# Side-chain swaps in a minibinder for a Paramecium phosphatase

The target is a PPM-type phosphatase domain-containing protein from Paramecium.

Target sequence: MNQKLDILKQVKIPRSISTTNQKATMKKLNNQSMQTIVDKLPPIHPEPLQRIQTELQEEHQCVKYITAKTLAGQTNRKRLKINQDSLIIKKYLCNQIDWHLFGVFDGHGQNGHFISKLISQLMPKVLENKLLENRTSNANDIKQILINTFQHIENELVDNSNIACNFSGSTAIVTYFMGSKIFCANVGDSRAVFFYRSGDAWFNRALSFDHKPNKSIELKRILGQGGRVEQSFFDGKRQGAYRVWLPHEDVPGLAMSRSIGDLVAKQVGVIAEPEILRYKIPNNGFVLIGSDGLWDKMDYESIQKILHNYYPPLNQIDVESAIQRLLGETYTKWDQLDAARDDITIILIYVET

Starting binder: MIEVEFSEEDSEEAREFLSSLGFREVKLSAREEEREDGDYLVIRLIDLETGDTYTFSFDASYFDKYDFSRLREGRRVSGKYAIRFLKELFFNSS

Predicted complex (target, then binder):
Amino acid sequence: MNQKLDILKQVKIPRSISTTNQKATMKKLNNQSMQTIVDKLPPIHPEPLQRIQTELQEEHQCVKYITAKTLAGQTNRKRLKINQDSLIIKKYLCNQIDWHLFGVFDGHGQNGHFISKLISQLMPKVLENKLLENRTSNANDIKQILINTFQHIENELVDNSNIACNFSGSTAIVTYFMGSKIFCANVGDSRAVFFYRSGDAWFNRALSFDHKPNKSIELKRILGQGGRVEQSFFDGKRQGAYRVWLPHEDVPGLAMSRSIGDLVAKQVGVIAEPEILRYKIPNNGFVLIGSDGLWDKMDYESIQKILHNYYPPLNQIDVESAIQRLLGETYTKWDQLDAARDDITIILIYVET
Amino acid sequence: MIEVEFSEEDSEEAREFLSSLGFREVKLSAREEEREDGDYLVIRLIDLETGDTYTFSFDASYFDKYDFSRLREGRRVSGKYAIRFLKELFFNSS
Repeated sequence: MNQKLDILKQVKIPRSISTTNQKATMKKLNNQSMQTIVDKLPPIHPEPLQRIQTELQEEHQCVKYITAKTLAGQTNRKRLKINQDSLIIKKYLCNQIDWHLFGVFDGHGQNGHFISKLISQLMPKVLENKLLENRTSNANDIKQILINTFQHIENELVDNSNIACNFSGSTAIVTYFMGSKIFCANVGDSRAVFFYRSGDAWFNRALSFDHKPNKSIELKRILGQGGRVEQSFFDGKRQGAYRVWLPHEDVPGLAMSRSIGDLVAKQVGVIAEPEILRYKIPNNGFVLIGSDGLWDKMDYESIQKILHNYYPPLNQIDVESAIQRLLGETYTKWDQLDAARDDITIILIYVET
Repeated sequence: MIEVEFSEEDSEEAREFLSSLGFREVKLSAREEEREDGDYLVIRLIDLETGDTYTFSFDASYFDKYDFSRLREGRRVSGKYAIRFLKELFFNSS
């Protein structure tokens, strides 16, 4: 072995010093965020069903059982990653018995976990404040309140958080329940779907659409603001996801057309404005909200087969068993099909009309 | 010719280095590099006047939504551009 290369190297700066500085900064931000979340979050495990069974149902109660799971991903060396997914379960929004907010936030980039966590902290508070300032049941007003909520959160991230987000960001999907009405507000490639039976068959209804740069409305906006939408090259051939690039630079290669943060991509038509779908639940069924860790591996047919074994759920334990099966199957498919596993976040909501 | 490497854990030293860079022209490149503990996004900055090489390494698993492969061959850019790019890419607010 020729050691001439050793003469050309400098002594490396100790990894522990730099890691300690970044860990101390991240720990400080994490502790502040975690304490706020712990203080404000309702229990993720609802009370035992025995206690719930004595409660009289309200005429407009639609949400019956709620459960959620989140699991950090792994590198190709089987090391656990920092989970960059965050979620919220906020029951009784604005102290209304039939108003609920559920959300999944999938962070990316170096600071993605700080960004997704910040969104999870701010979303219920900002939405509650805006709903209280404008007490309305008008659907168009509620859509505008949701748009303003996402804009407020974007502004808080950019102006007040001290979190670098030029090459970091997060998806944001929330479902706001008003009785049996759902408003689903989405930026990014997390997704919400309603699964239901009619007769002997299962069906699914999209509550959101993934924001990919090559979708027609997204593409038109990005091109109109000077961006490029192109696939990556692999072996001299364009392959893979369509990505967003600046007009004269080969960055950032972002694989989504809407997000919170990602300020470099915001120069060329990536936006934080949510796409909002309204839906009135017509049947008993499951609302399933997840990060792409779920949806990249689980097709709707596979999900429906799992949900069938727990439909109708008789109690909270049944929905907890259902989500555990969803998570387990998703994990197995990642483990079998890829060297690495993405973060997996799932909210499962059983609704009755 | 000097070669210097900064990792994520060396962020304060890297920030001080970036603050000391002048207005020189550099070659800026990005690639993925397999290491014993995982894959890394590696940004190289080569001072075109001296040939000195500065390397910034980060855990690639957090960058799956981005594509830096178009910088694999490197580009000649101003030092100001490279400083801005690295500050925007890897560090909290300057």

Every structure and binding outcome here comes from prediction, and nothing has been measured.

## Mutant 1

The starting binder is the first template, the best design so far. Its loop residue Phe68, which rests against target Phe167 and Val251, is swapped to Leu. Relative to the template, predicted binding deteriorates.

Leu68 only grazes target Pro252, and the binder repositions, adding a salt bridge from its Arg70 to target Asp250. Leucine is probably too small to span the hydrophobic patch that the ring covered.

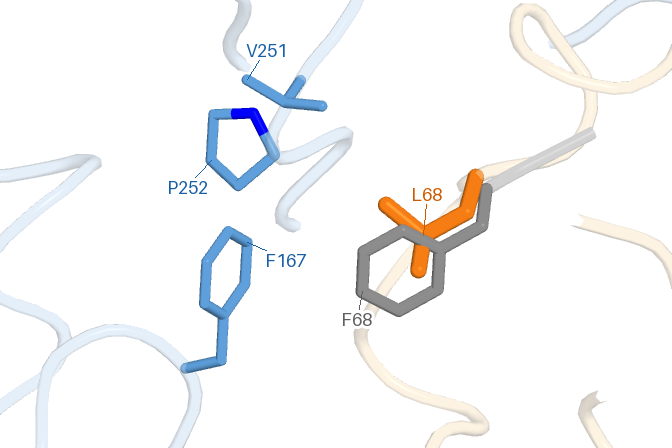
Phe68 to Leu near target Phe167, Val251 and Pro252, with the old side chain gray, the new one orange and target residues blue. The close-ups each come from a single predicted structure, whose polar contacts are dashed; the text goes by what most predictions agree on, which may be fewer bonds.

## Mutant 2

The swaps are Glu34 to Lys, Tyr62 to Phe, Asp64 to Gly and Lys65 to Ile. Strand residue Glu34 pairs with target Arg77. In the loop, Tyr62 hydrogen-bonds to the backbone of target Ile82, Asp64 lies near the like-charged target Asp342, and Lys65 forms salt bridges with target Asp189 and Asp292. This variant is predicted to bind far worse.

No reliable complex emerges. Isoleucine cannot pair with aspartates, and Lys34 could repel the target's arginine, but no single swap can be blamed.

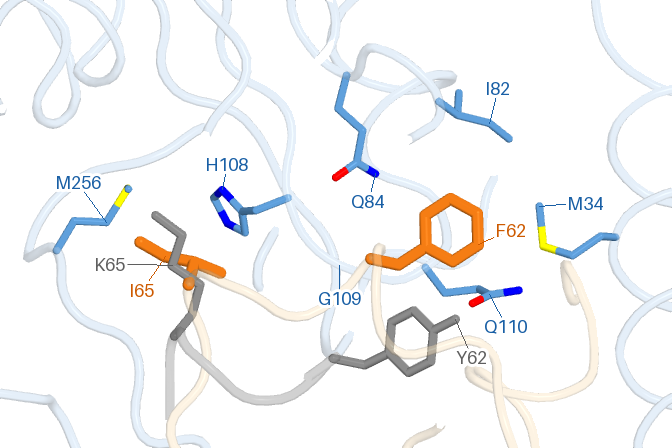
Lys65 to Ile and Tyr62 to Phe, with target residues including Ile82, Gln84, His108 and Met256.

## Mutant 3

The second helix receives Glu88 to Tyr and Leu89 to Trp. Both original residues touch target Phe167, and Glu88 also meets target Asn166. Together, the swaps produce a loss in predicted binding.

Trp89 stays against the target's Phe167, while Tyr88 retains only the Asn166 contact. The binder moves, perhaps because two bulky rings crowd this surface.

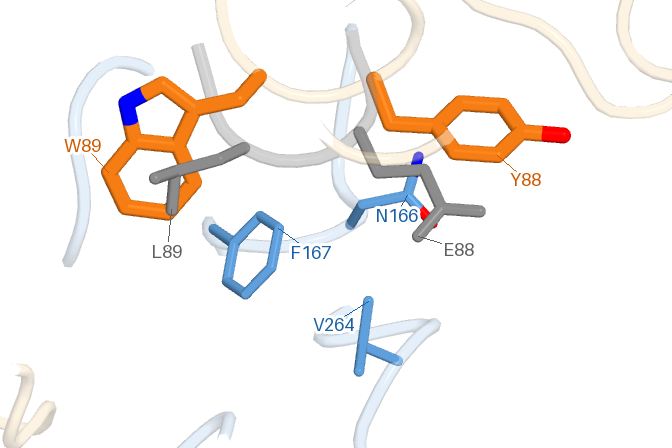
Glu88 to Tyr and Leu89 to Trp beside target Asn166, Phe167 and Val264.

## Mutant 4

This mutant combines Ile2 to Arg, Glu9 to Gly, Arg70 to Pro and Tyr81 to Arg. The first two positions make no lasting target contact. Loop residue Arg70 pairs with target Glu230 and lies against Trp245 and Asp250, while helical Tyr81 hydrogen-bonds to target Glu249. The binder is now expected to bind less readily.

In a shifted complex, Arg81 reaches target Asp250 and Val251, but Pro70 holds nothing. Losing the long, charged side chain at 70 is a plausible cost.

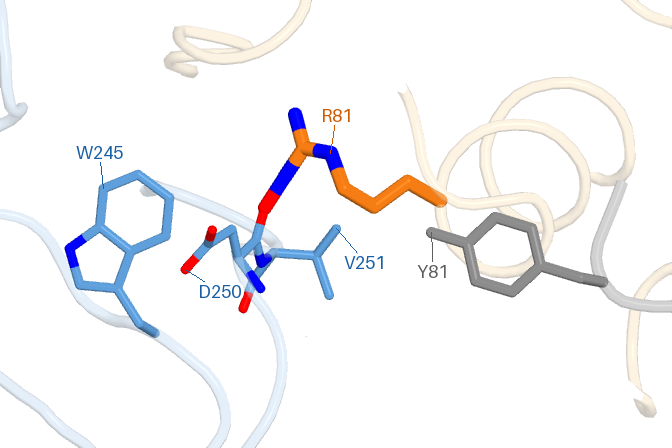
Tyr81 to Arg near target Trp245, Asp250 and Val251, with the old binder laid onto the new pose.

## Mutant 5

Next come Glu3 to Leu, Glu9 to Gly, Asp37 to Tyr and Lys65 to Leu. Neither glutamate engages the target, and Asp37 only brushes target Arg77 and Arg79, whereas Lys65 bridges two target aspartates. With these swaps, the predicted verdict is severe impairment.

The binder cannot be placed with confidence. As in mutant 2, a hydrocarbon replaces the charge at 65, suggesting that the acidic site needs a positive partner.

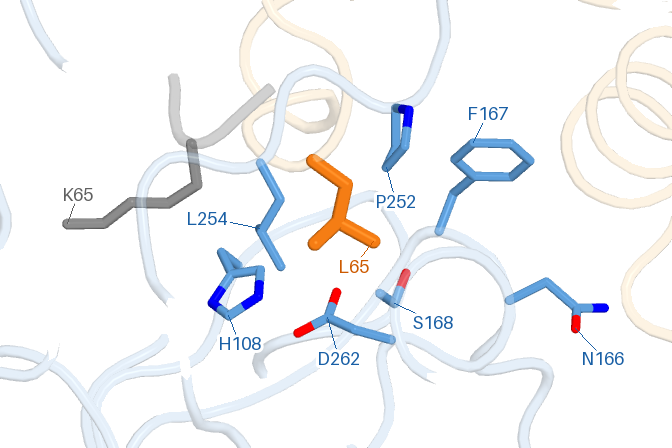
Lys65 to Leu, laid onto the earlier pose, near target residues including His108, Phe167 and Asp262.

## Mutant 6

The swaps are Glu3 to Gln, Glu34 to His, Tyr81 to Pro and Leu89 to Phe. Glu3 has no steady partner, while the other three contact target Arg77, Glu249 and Phe167, respectively. Against the template, computed binding deteriorates sharply.

No trustworthy arrangement is found. Proline may disrupt the second helix, and histidine is a poor substitute for an acid facing arginine.

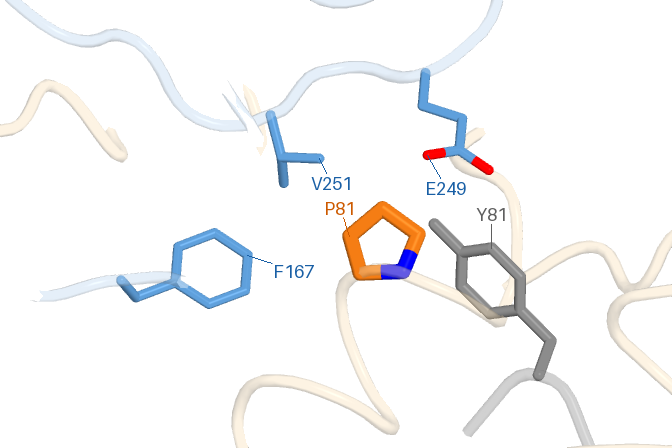
Tyr81 to Pro, laid onto the earlier pose, near target Phe167, Glu249 and Val251.

## Mutant 7

This mutant carries Glu9 to Asp, Asp59 to Leu, Tyr62 to Phe and Phe91 to Asp. Glu9 makes no steady contact, strand residue Asp59 pairs with target Arg79, Tyr62 bonds to the target's Ile82 backbone, and Phe91 skims target Ala164. The variant is predicted to bind much more weakly.

Its placement is too uncertain to read contacts from. Like mutant 2, it lacks the Tyr62 hydroxyl, which may matter, although that swap is not isolated in either.

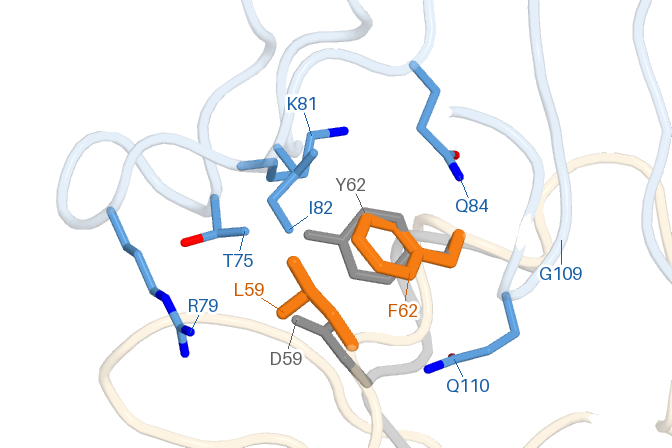
Tyr62 to Phe and Asp59 to Leu, with target residues including Thr75, Arg79, Ile82 and Gln84.

## Mutant 8

Asp59 to Leu is paired with Tyr81 to Arg. The original residues form a salt bridge with target Arg79 and a hydrogen bond with target Glu249, respectively. Introduced into the template, the pair produces a gain in predicted binding.

Leu59 lies against target Thr75 and Arg79, and Arg81 forms a salt bridge with target Glu249. As the binder resettles, its Glu8 and Tyr40 engage target Arg79, perhaps compensating for the lost aspartate. Both swaps appeared in weaker mutants, so their company evidently matters. This mutant becomes the template.

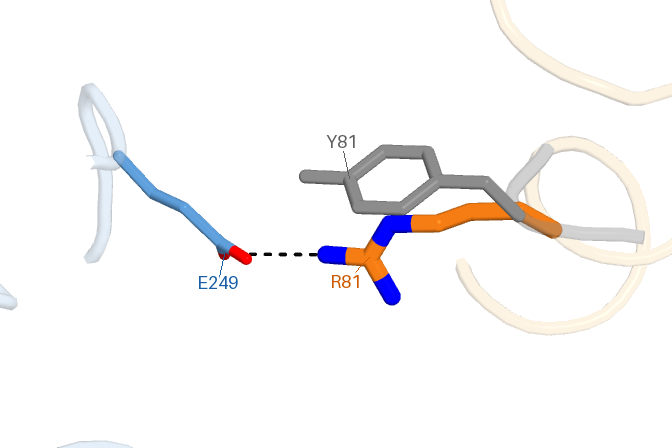
Tyr81 to Arg beside target Glu249.

## Mutant 9

The loop receives Asp64 to Ser and Asp67 to Glu. Asp64 sits near target Asp342. Asp67 hydrogen-bonds to target Ser232, lies against Arg243 and Trp245, and makes backbone bonds with Pro252 and Gly253. The binder is now expected to bind far less readily.

No dependable complex results. Removing a like charge at 64 might seem helpful, but either swap could disturb the loop's shape.

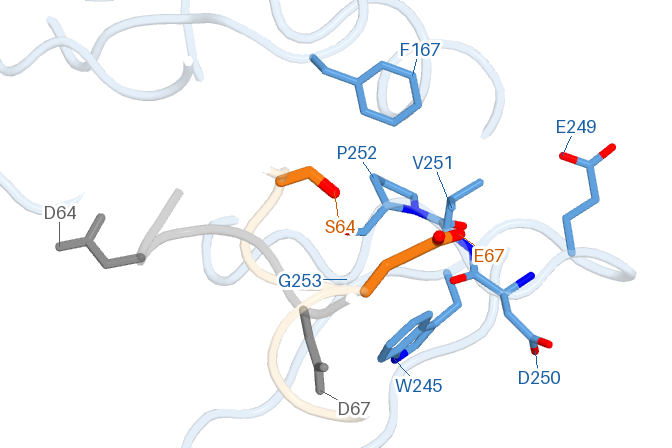
Asp67 to Glu and Asp64 to Ser, laid onto the earlier pose, near target residues including Trp245, Pro252 and Gly253.

## Mutant 10

The single swap is Phe17 to Thr, at a first-helix position without steady target contact. The predicted verdict is essentially no change.

Thr17 just reaches target Leu8, and a few contacts appear elsewhere, including binder Leu71 against target Asp250. The position seems peripheral, and the template keeps Phe17.

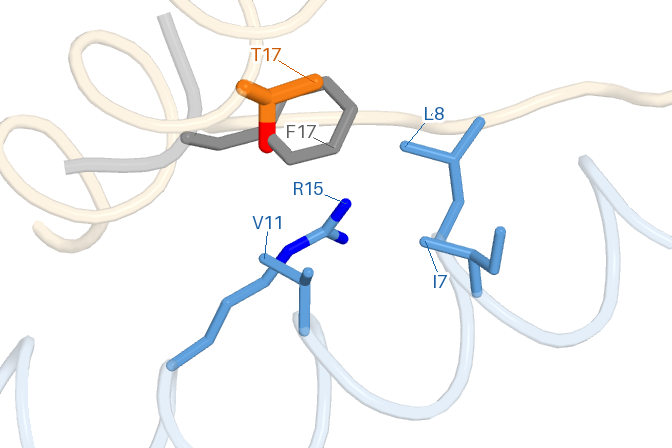
Phe17 to Thr near target Ile7, Leu8, Val11 and Arg15.

## Mutant 11

The swaps are Ile2 to Pro, in the first strand and without a target partner, and Glu36 to Met, in a loop that grazes target Arg77. Relative to the template, modelled binding deteriorates.

Contacts at both positions are unchanged and do not explain the loss. Binder Arg70 does approach the like-charged target Arg238, which may contribute.

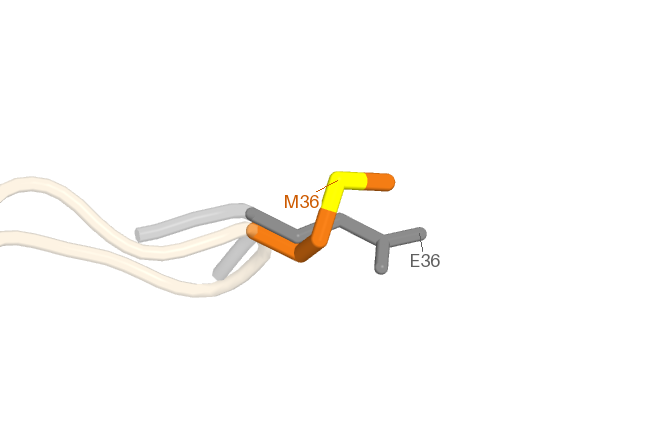
Glu36 to Met, with no target residue close enough to draw.

## Mutant 12

Phe6 to Leu, at a loop position with no lasting contact, accompanies Asp67 to Glu, which alters the residue held among target Ser232, Arg243 and Trp245. This variant is predicted to bind far worse.

Its docking is unresolved. Glu67 is the feature shared with mutant 9, so suspicion falls on the longer acid.

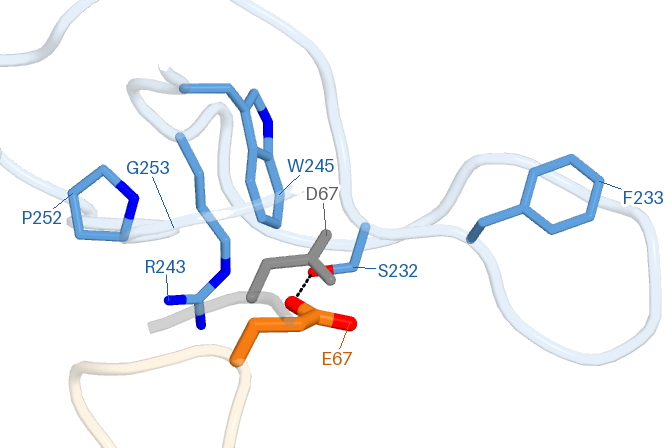
Asp67 to Glu, with target residues including Ser232, Arg243 and Trp245.

## Mutant 13

Phe58 to Gln changes a strand residue that now only brushes target Gln110. The swap produces a gain in computed binding.

Gln58 hydrogen-bonds to target Gln110, and binder Ile2 and Phe6 pick up target Lys9 and Ile13. An amide probably suits this polar neighbor better than a loosely seated ring. Gln58 joins the template.

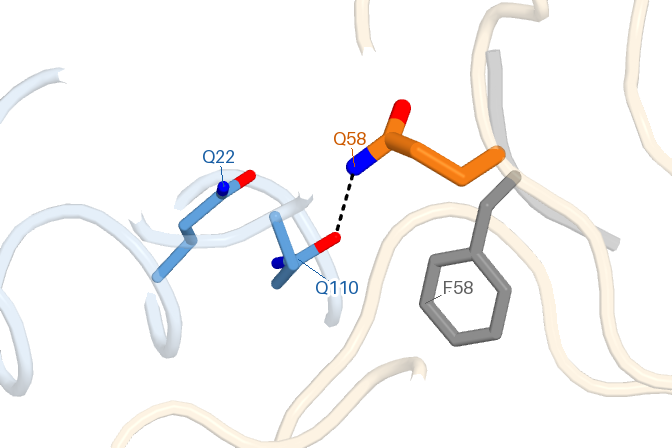
Phe58 to Gln near target Gln22 and Gln110.

## Mutant 14

The swaps are Gly22 to Lys, Tyr40 to Phe, Ser57 to Met and Leu89 to Val. Gly22 and Ser57 have no steady target partners, strand residue Tyr40 hydrogen-bonds to target Arg79, and Leu89 touches target Phe167. The binder is now expected to bind more readily.

Val89 keeps its contact, Phe40 loses the hydrogen bond, and Lys22 and Met57 remain unengaged. Binder Ile2 and Phe6 also let go of the target, so contacts do not account for the gain. All four swaps enter the template.

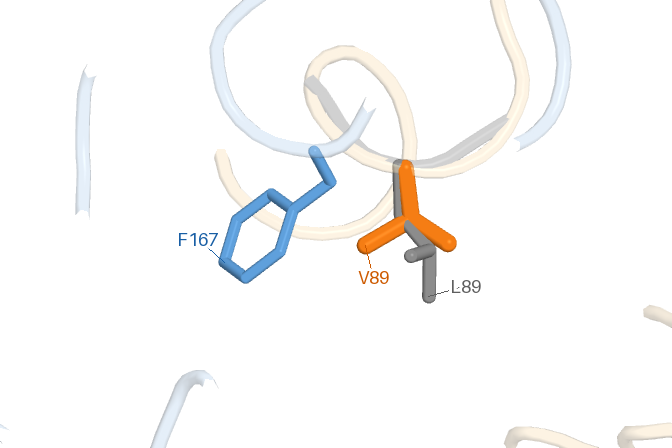
Leu89 to Val beside target Phe167.

## Mutant 15

Leu59 to Ile is combined with Phe90 to Arg. Leu59 rests on target Thr75 and Arg79, while helical Phe90 skims target Gln110. The predicted verdict is a large impairment.

Ile59 keeps those neighbors and adds target Lys81, and Arg90 grazes target Gln110 and Asn111. The binder shifts, and its Asn92 loses a backbone hydrogen bond to target Asn111. Replacing a hydrophobic ring with a charge may unsettle the helix end, though Ile59 could also be responsible.

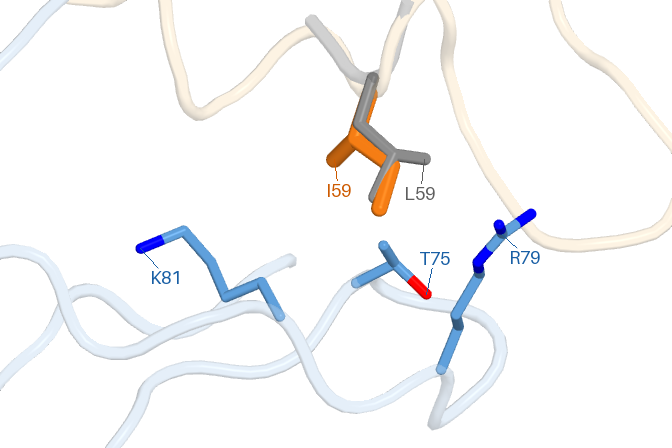
Leu59 to Ile near target Thr75, Arg79 and Lys81.

## Mutant 16

Asp67 to Glu is made alone, at the loop position contacting target Ser232, Arg243, Trp245, Pro252 and Gly253. Relative to the template, predicted binding deteriorates.

Glu67 keeps the hydrogen bonds and even forms a salt bridge with target Arg243, but the binder is displaced. The extra methylene probably fits poorly, consistent with mutants 9 and 12. An added salt bridge need not improve an interface.

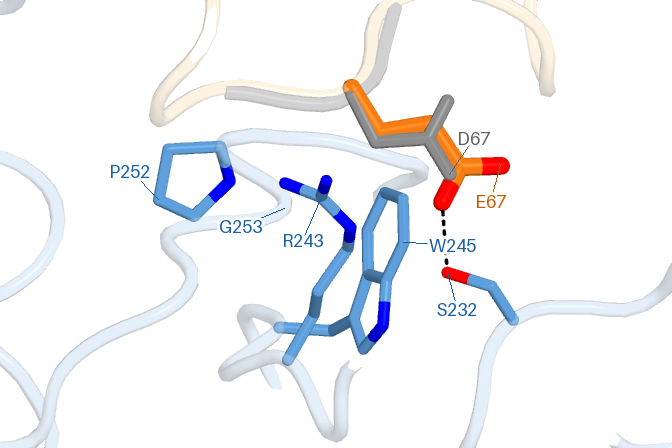
Asp67 to Glu among target Ser232, Arg243, Trp245, Pro252 and Gly253.

## The best design and what the target favors

Mutant 14 is the best design, with a confidently modelled interface and far better predicted binding than the start. It carries Gly22 to Lys, Tyr40 to Phe, Ser57 to Met, Phe58 to Gln, Asp59 to Leu, Tyr81 to Arg and Leu89 to Val.

Final binder: MIEVEFSEEDSEEAREFLSSLKFREVKLSAREEEREDGDFLVIRLIDLETGDTYTFMQLASYFDKYDFSRLREGRRVSGKRAIRFLKEVFFNSS

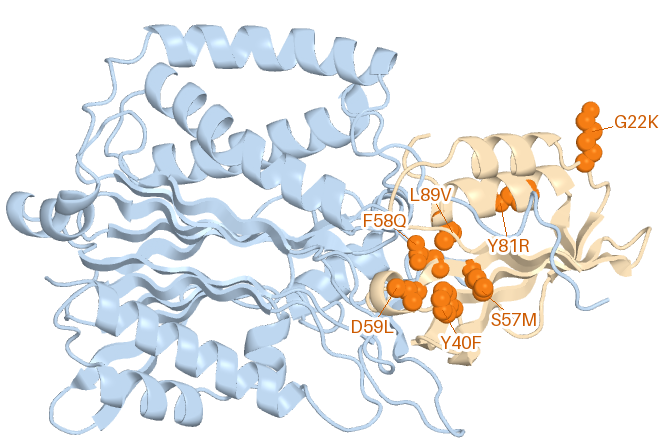
The final complex, with the target pale blue, the binder pale orange and side chains that differ from the start as orange spheres.

The predictions favor preserving the binder loop from Tyr62 to Arg70. Lys65 supplies a positive charge to target Asp189 and Asp292, the short acid Asp67 fits beside target Ser232 and Arg243, Phe68 covers target Phe167 and Val251, and Arg70 pairs with target Glu230. Tyr62 and Tyr66 offer both rings and hydrogen bonds, although Tyr66 is never varied.

Around this loop, the models favor an amide at binder position 58 for target Gln110, an acid at 34 for target Arg77, and a modest hydrophobic residue at 89 for target Phe167. Leu59 and Arg81 are supported only as a pair, and the Arg81 salt bridge does not persist in the final model.

The clearest changes to avoid are lengthening Asp67 and trading the Phe68 ring for leucine. Combined swaps also warn against uncharged residues at 65, phenylalanine at 62, bulky rings at 88 and 89, proline at 70 or 81, and Ile59 together with Arg90.